Fitting an antibody to the DUF6572 protein of Motilimonas

This site on the DUF6572 domain-containing protein from Motilimonas posed a problem of mixed chemistry. Its helices carried phenylalanine, leucine and methionine among polar and charged residues, beside a loop rich in acids. An antibody Fv had to cover the greasy patches without burying polar groups unpartnered. All structures and binding effects here were computed, and none was measured in a laboratory.

Target sequence: MSIEQIDQIDLISIDQANETLVLTILDTLPWDDEDVHLFALQCKINKYLDFIKTGEVYQAEPEAQGMRMAIELICKYRPHQAATEFLAKVETMLYDDTRVKFNYGPNLSTGYLDADS

Starting Fv: VH: EVQLQESGPSLVKPSQTLSLTCSVTGDSVTSREWSWIRKFPGNKLEYMGYILFNGATNYHPSLKSRISITRDTSKNQHYLQLSSVTTEDTATYYCANIFGRYWGEGTLVTVSA VL: DIVLTQSPATLSVTPGDSVSLSCRASQSVQVSLHWYQQKSHESPRLLIKYLSQRVSGIPSRFSGSGSGTDFTLSINSVETEDFGMYFCQQSYGDDYTFGGGTKLEIK

Antibody residues are marked HC (heavy chain) or LC (light chain), and unmarked residues belong to the target. Numbering runs sequentially along each chain. Each trial was compared with the template, the best design up to that point.

The first trial combined HC Phe99Lys/LC Val31Trp. The phenylalanine had rested on Asp35, Val36 and Phe39, and the valine on Phe86, Lys89 and Val90. The pair came out far behind in the prediction, with no reliable binding pose. A charge beside nonpolar residues or an oversized ring could each have been responsible.

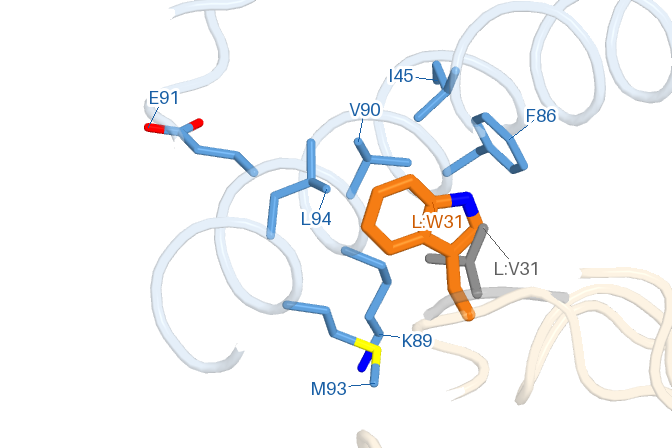
LC Val31Trp is overlaid on the template pose near Phe86, Lys89 and Val90, with the old side chain gray, the new one orange and target residues blue. Here and below, any dashes link polar atoms that lie close in one sampled model; the discussion ignores those that don't recur across predictions.

Next came HC Phe53Val/HC Arg101Trp/LC Ser91Asn. The phenylalanine had only grazed Glu4, but the arginine formed a salt bridge with Asp35, and the serine hydrogen-bonded to Gln42 through both backbone and side chain. These replacements were predicted to impair binding severely. The model could not settle on a complex, perhaps because two polar anchors were altered at once.

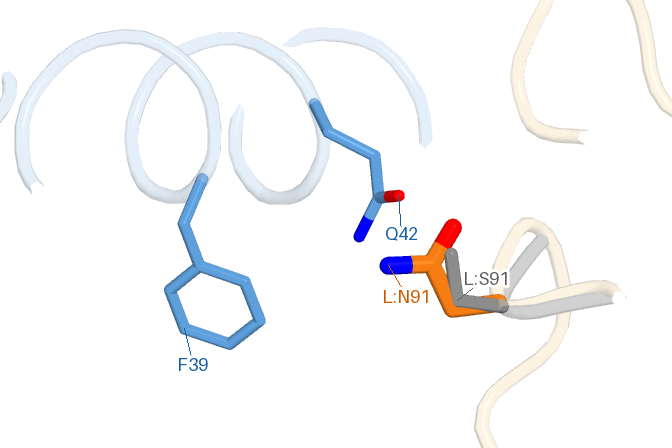
LC Ser91Asn is overlaid on the template pose beside Phe39 and Gln42.

HC Arg32Gln/HC Leu52Glu replaced an arginine lightly touching Asp33 and Val36 and a leucine lying against Phe39. The variant fell far behind in the prediction and had no dependable pose. Removing a positive charge and adding a negative one plausibly suited this acidic region poorly.

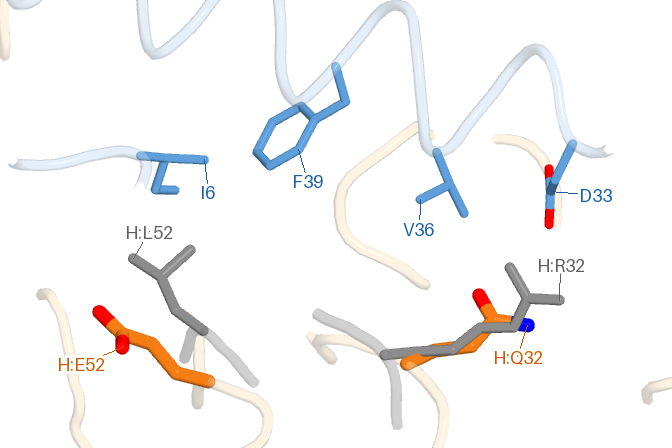
HC Arg32Gln/HC Leu52Glu is overlaid on the template pose near Asp33, Val36 and Phe39.

In HC Ile98Leu/HC Phe99Tyr/LC Tyr50Phe, both heavy-chain residues had touched Phe39, while the tyrosine lay across Leu38, Gln42 and Phe86. Conservative as they looked, the replacements were predicted to impair binding greatly. Both new rings kept their predecessors' partners, but HC Leu98 made no stable contact and HC Glu33 left Phe39. Packing around that ring may have been sensitive to shape.

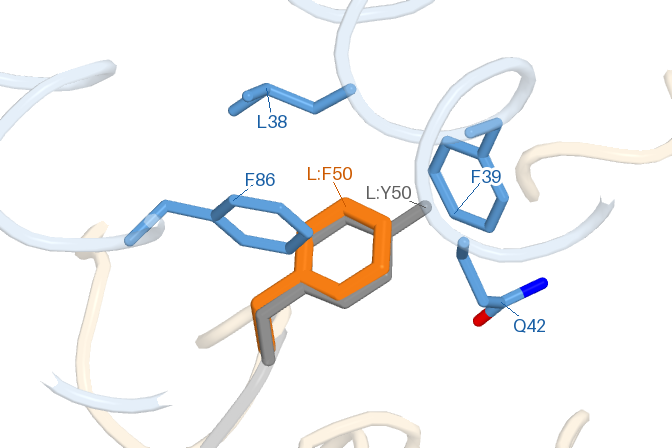
LC Tyr50Phe is shown with Leu38, Phe39, Gln42 and Phe86.

HC Phe99Leu/LC Gln30Tyr changed the ring over Asp35, Val36 and Phe39, along with a glutamine that touched Leu49 and Leu94 and hydrogen-bonded to Asp97 and the Leu94 backbone. This pair came out ahead in the prediction and became the template. The leucine retained Asp35 and Phe39. The tyrosine covered Leu49, Met93, Leu94 and Asp97, with hydrogen bonds to Lys53 and Asp97, and HC Arg32 gained a salt bridge to Glu34. Broader nonpolar coverage may have helped, although neither replacement was tested alone.

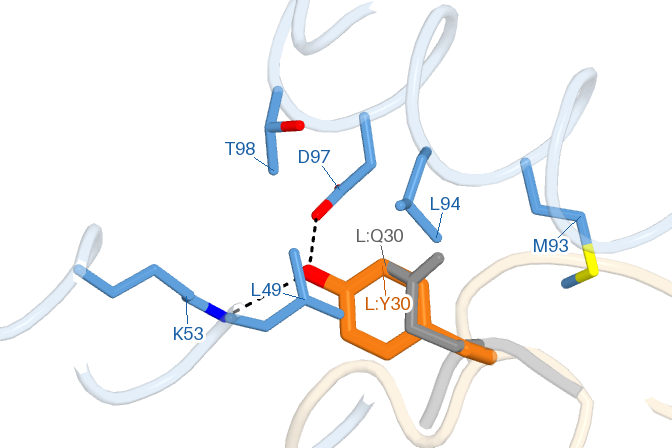
LC Gln30Tyr is shown among Leu49, Lys53, Met93, Leu94 and Asp97.

HC Tyr102Trp/LC His34Lys exchanged a tyrosine hydrogen-bonded to Glu34 and a histidine at the fringe of Gln42. The predicted impairment of binding was large, and no trustworthy pose emerged. Tryptophan could not offer the same hydroxyl, and the lysine may have put a charge in a sheltered spot.

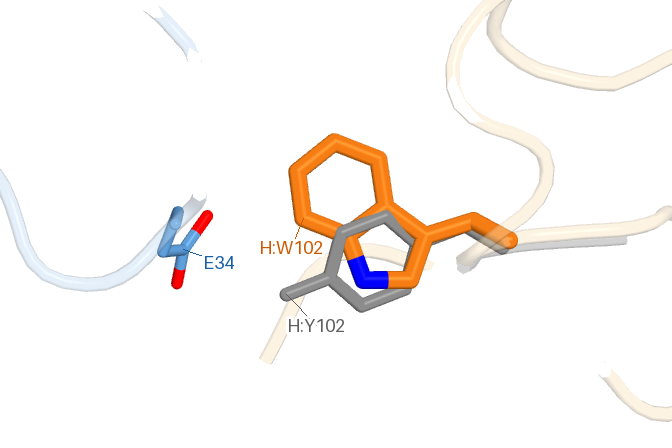
HC Tyr102Trp is overlaid on the template pose next to Glu34.

LC Ser32Asn/LC Ser91Tyr enlarged two serines that both hydrogen-bonded to Gln42. In the prediction, this design came out well behind. The asparagine kept its bond, while the tyrosine reached Phe39 but held Gln42 only through its backbone. HC Leu99 lost Phe39 and LC Tyr50 lost its packing against Gln42, suggesting that the added bulk displaced neighbors.

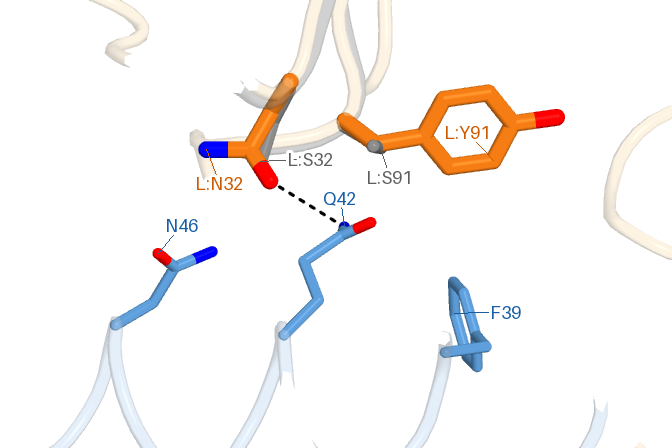
LC Ser32Asn/LC Ser91Tyr is shown with Phe39, Gln42 and Asn46.

The following trial was HC Ile98Ser/HC Leu99Ile/LC Tyr30Ile. Both heavy-chain residues had met Phe39, the leucine also touched Asp35, and the tyrosine spanned the patch from Leu49 to Asp97. The set was predicted to improve binding, and all three were carried forward. HC Ser98 and HC Ile99 still touched Phe39, while LC Ile30 kept only Leu94. HC Arg101 gained a salt bridge to Glu34 and a hydrogen bond to the Asp33 backbone. Smaller residues may have let the heavy chain settle against the acidic loop, and the tyrosine's hydrogen bonds appeared dispensable.

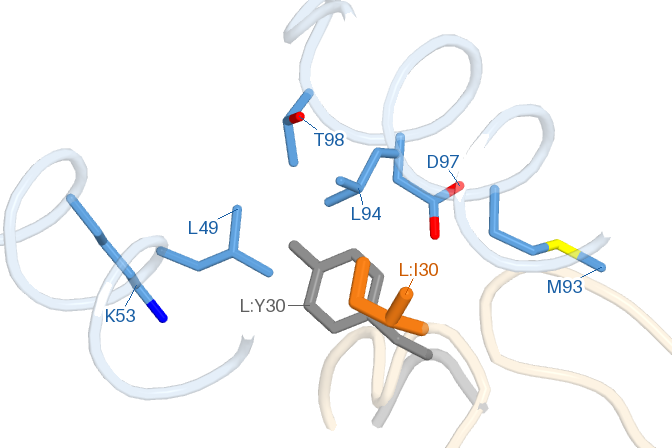
LC Tyr30Ile is shown near Leu49, Lys53, Leu94 and Asp97.

HC Glu33Asp/HC Ser98Gly/LC Tyr50Pro trimmed two residues touching Phe39 and removed the ring lying on Gln42 and Phe86. A steep impairment of binding was predicted. The aspartate stayed on Phe39, but the glycine hardly reached it, the proline kept only Gln42, and LC Ile30 lost Leu94. Glycine and proline may also have disturbed the shapes of their loops.

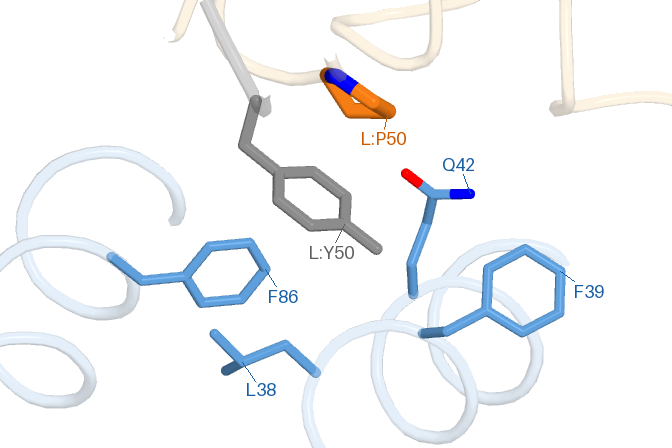
LC Tyr50Pro is shown with Leu38, Phe39, Gln42 and Phe86.

HC Ile99Leu/LC Tyr92Gly restored leucine where isoleucine had touched Phe39, and removed a tyrosine that leaned on Asn46 and bonded to it through its backbone. The variant came out ahead in the prediction and took over as the template. The leucine now met Asp35, and the glycine only brushed Asn46. HC Arg101 switched its salt bridge from Glu34 to Asp35, and LC Ile30 picked up Met93. Losing the ring may have eased the fit, but the contacts gave no clear explanation.

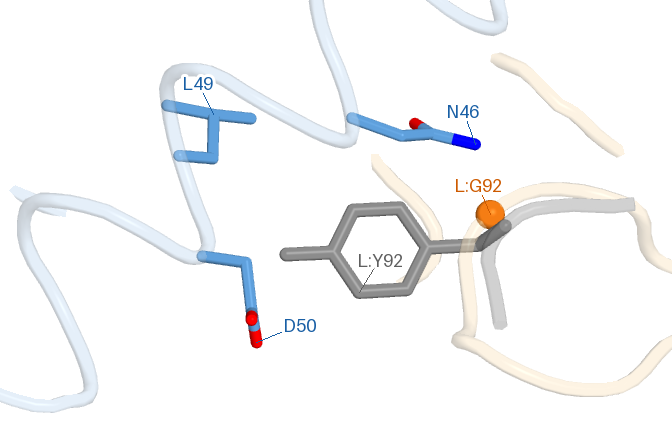
LC Tyr92Gly is shown beside Asn46, Leu49 and Asp50.

HC Arg32His/HC Ser98Tyr/LC Ile30Met altered an arginine paired with Glu34 and touching Val36, a serine against Phe39, and an isoleucine on Met93, Leu94 and Asp97. Together they were predicted to impair binding sharply, leaving the pose uncertain. Loss of the salt bridge and crowding at Phe39 were both plausible causes.

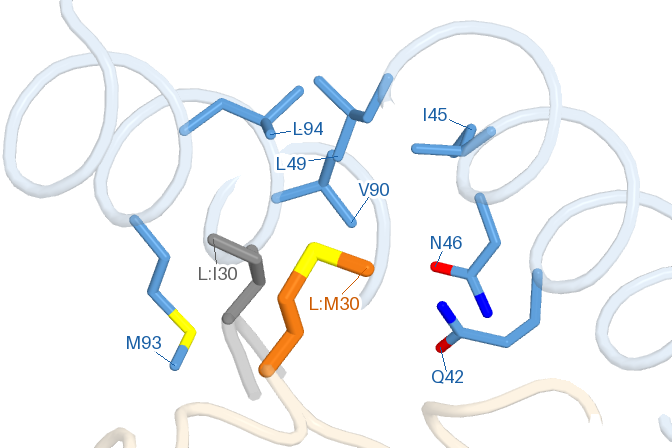
LC Ile30Met is shown near Leu49, Val90, Met93 and Leu94.

In HC Phe53Leu/LC Leu51Thr, the phenylalanine had covered Ile6 and Ala40, and the leucine had touched Met93. This design came out behind in the prediction. The new leucine met Val36 instead, and the threonine found no lasting partner. Three heavy-chain contacts with Glu34 disappeared, despite new salt bridges from HC Arg32 to Asp33 and LC Lys49 to Glu34. The smaller side chains probably covered their nonpolar patches less well.

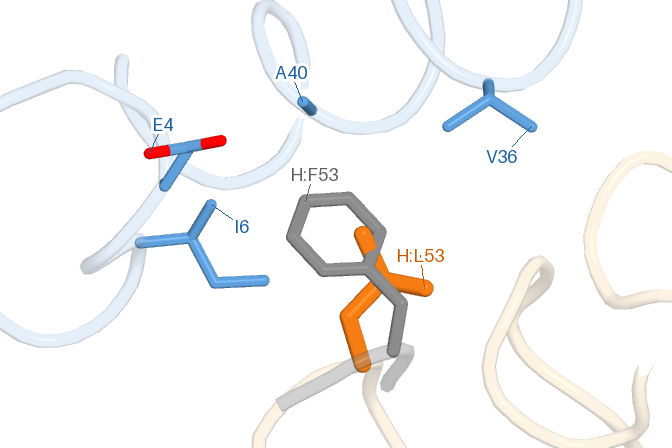
HC Phe53Leu is shown with Ile6, Val36 and Ala40.

HC Tyr102Asn/LC Val31Tyr/LC Gln53Phe changed the tyrosine bonded to Glu34, the valine on Phe86, Lys89 and Val90, and a glutamine bonded to the Ala82 backbone. The prediction put it far behind. The asparagine lost hold of the target, and HC Arg32 lost its salt bridge. The new tyrosine kept Phe86 and Val90, and the phenylalanine lay on Glu85, Phe86 and Lys89. That packing apparently could not make up for the missing polar bonds.

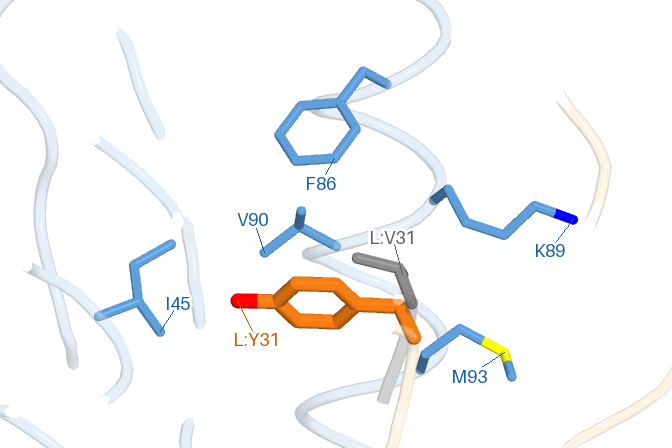
LC Val31Tyr is shown among Phe86, Lys89, Val90 and Met93.

HC Glu33Gly/LC Tyr50Arg removed a side chain resting on Phe39 and replaced the tyrosine that covered Leu38, Gln42 and Phe86 and hydrogen-bonded to Gln42. Binding was predicted to be heavily impaired. The arginine formed a salt bridge with Asp35 and kept Leu38 and Phe86, but gave up Gln42. The glycine had no stable contact, and HC Phe53 left Ile6 and Ala40. An extra charge pair seemed poor compensation for that lost fit.

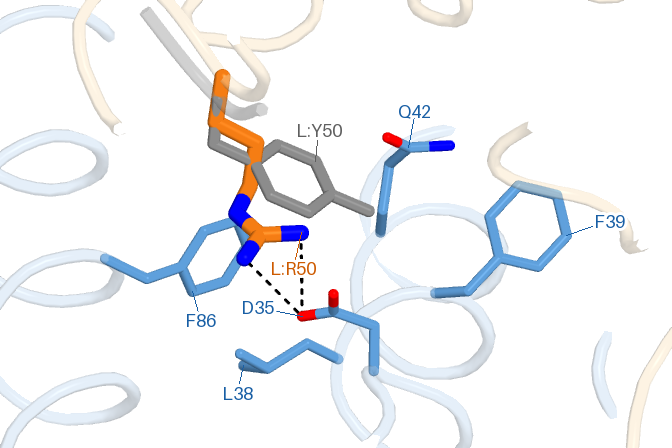
LC Tyr50Arg is shown with Asp35, Leu38, Gln42 and Phe86.

With HC Arg32Tyr/LC Gln53Met, the residues at stake were the arginine on Glu34 and Val36 and the glutamine bonded to the Ala82 backbone. The pair came out a long way behind in the prediction, without a credible pose. Neither newcomer could reproduce the original polar interaction, which may explain the result.

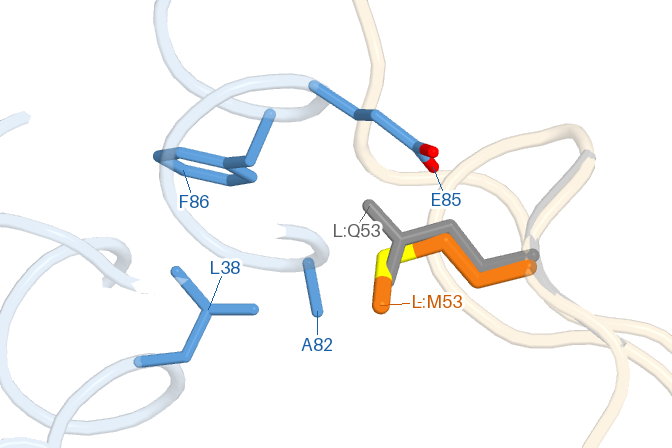
LC Gln53Met is overlaid on the template pose near Ala82, Glu85 and Phe86.

LC Leu51Asn/LC Gly93Arg replaced the leucine on Met93 and a glycine just within reach of Asn46. These replacements were predicted to impair binding greatly. The asparagine merely skimmed Lys89, and the arginine sat close to Lys53. Repulsion between like charges and the loss of a nonpolar contact probably both contributed.

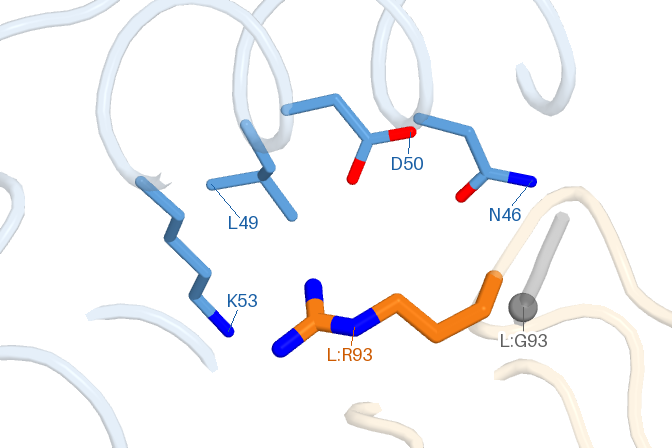
LC Gly93Arg is shown near Asn46, Asp50 and Lys53.

The best design overall was therefore the template from the tenth trial, which differed from the start by HC Ile98Ser/HC Phe99Leu/LC Gln30Ile/LC Tyr92Gly. It came out far ahead of the start in the prediction, with a confidently modelled interface.

Final Fv: VH: EVQLQESGPSLVKPSQTLSLTCSVTGDSVTSREWSWIRKFPGNKLEYMGYILFNGATNYHPSLKSRISITRDTSKNQHYLQLSSVTTEDTATYYCANSLGRYWGEGTLVTVSA VL: DIVLTQSPATLSVTPGDSVSLSCRASQSVIVSLHWYQQKSHESPRLLIKYLSQRVSGIPSRFSGSGSGTDFTLSINSVETEDFGMYFCQQSGGDDYTFGGGTKLEIK

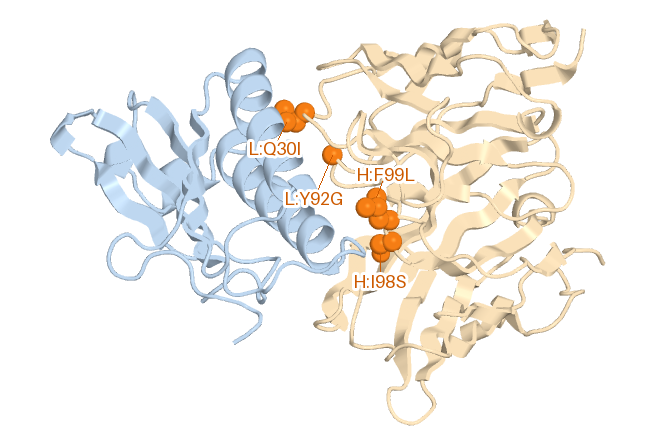
The whole final complex is shown with the target pale blue, the binder pale orange and the side chains that differ from the start as orange spheres.

Because replacements always came in groups, the preferences at single positions remained inferences. At the acidic loop, the predictions favored positive charges and hydrogen-bond donors: HC Arg32 and HC Tyr102 for Glu34, and HC Arg101 and LC Lys49 for Asp35. Nearby, they favored a small HC Ser98 and the retained HC Glu33 against Phe39, with an aliphatic residue at HC position 99. Around Gln42 they favored LC Tyr50 and small serines at LC positions 32 and 91, with glycine tolerated at LC position 92.

On the nonpolar surface from Phe86 to Leu94, the predictions favored the compact LC Ile30, LC Val31 and LC Leu51. LC Gln53 bonded to the Ala82 backbone at one edge of the site, and HC Phe53 covered Ile6 and Ala40 at another. The changes to avoid, on this computed evidence, were large rings at LC position 31, added bulk beside Gln42, polar substitutes at LC position 51, positive charge near Lys53, and loss of the arginines facing the acidic loop.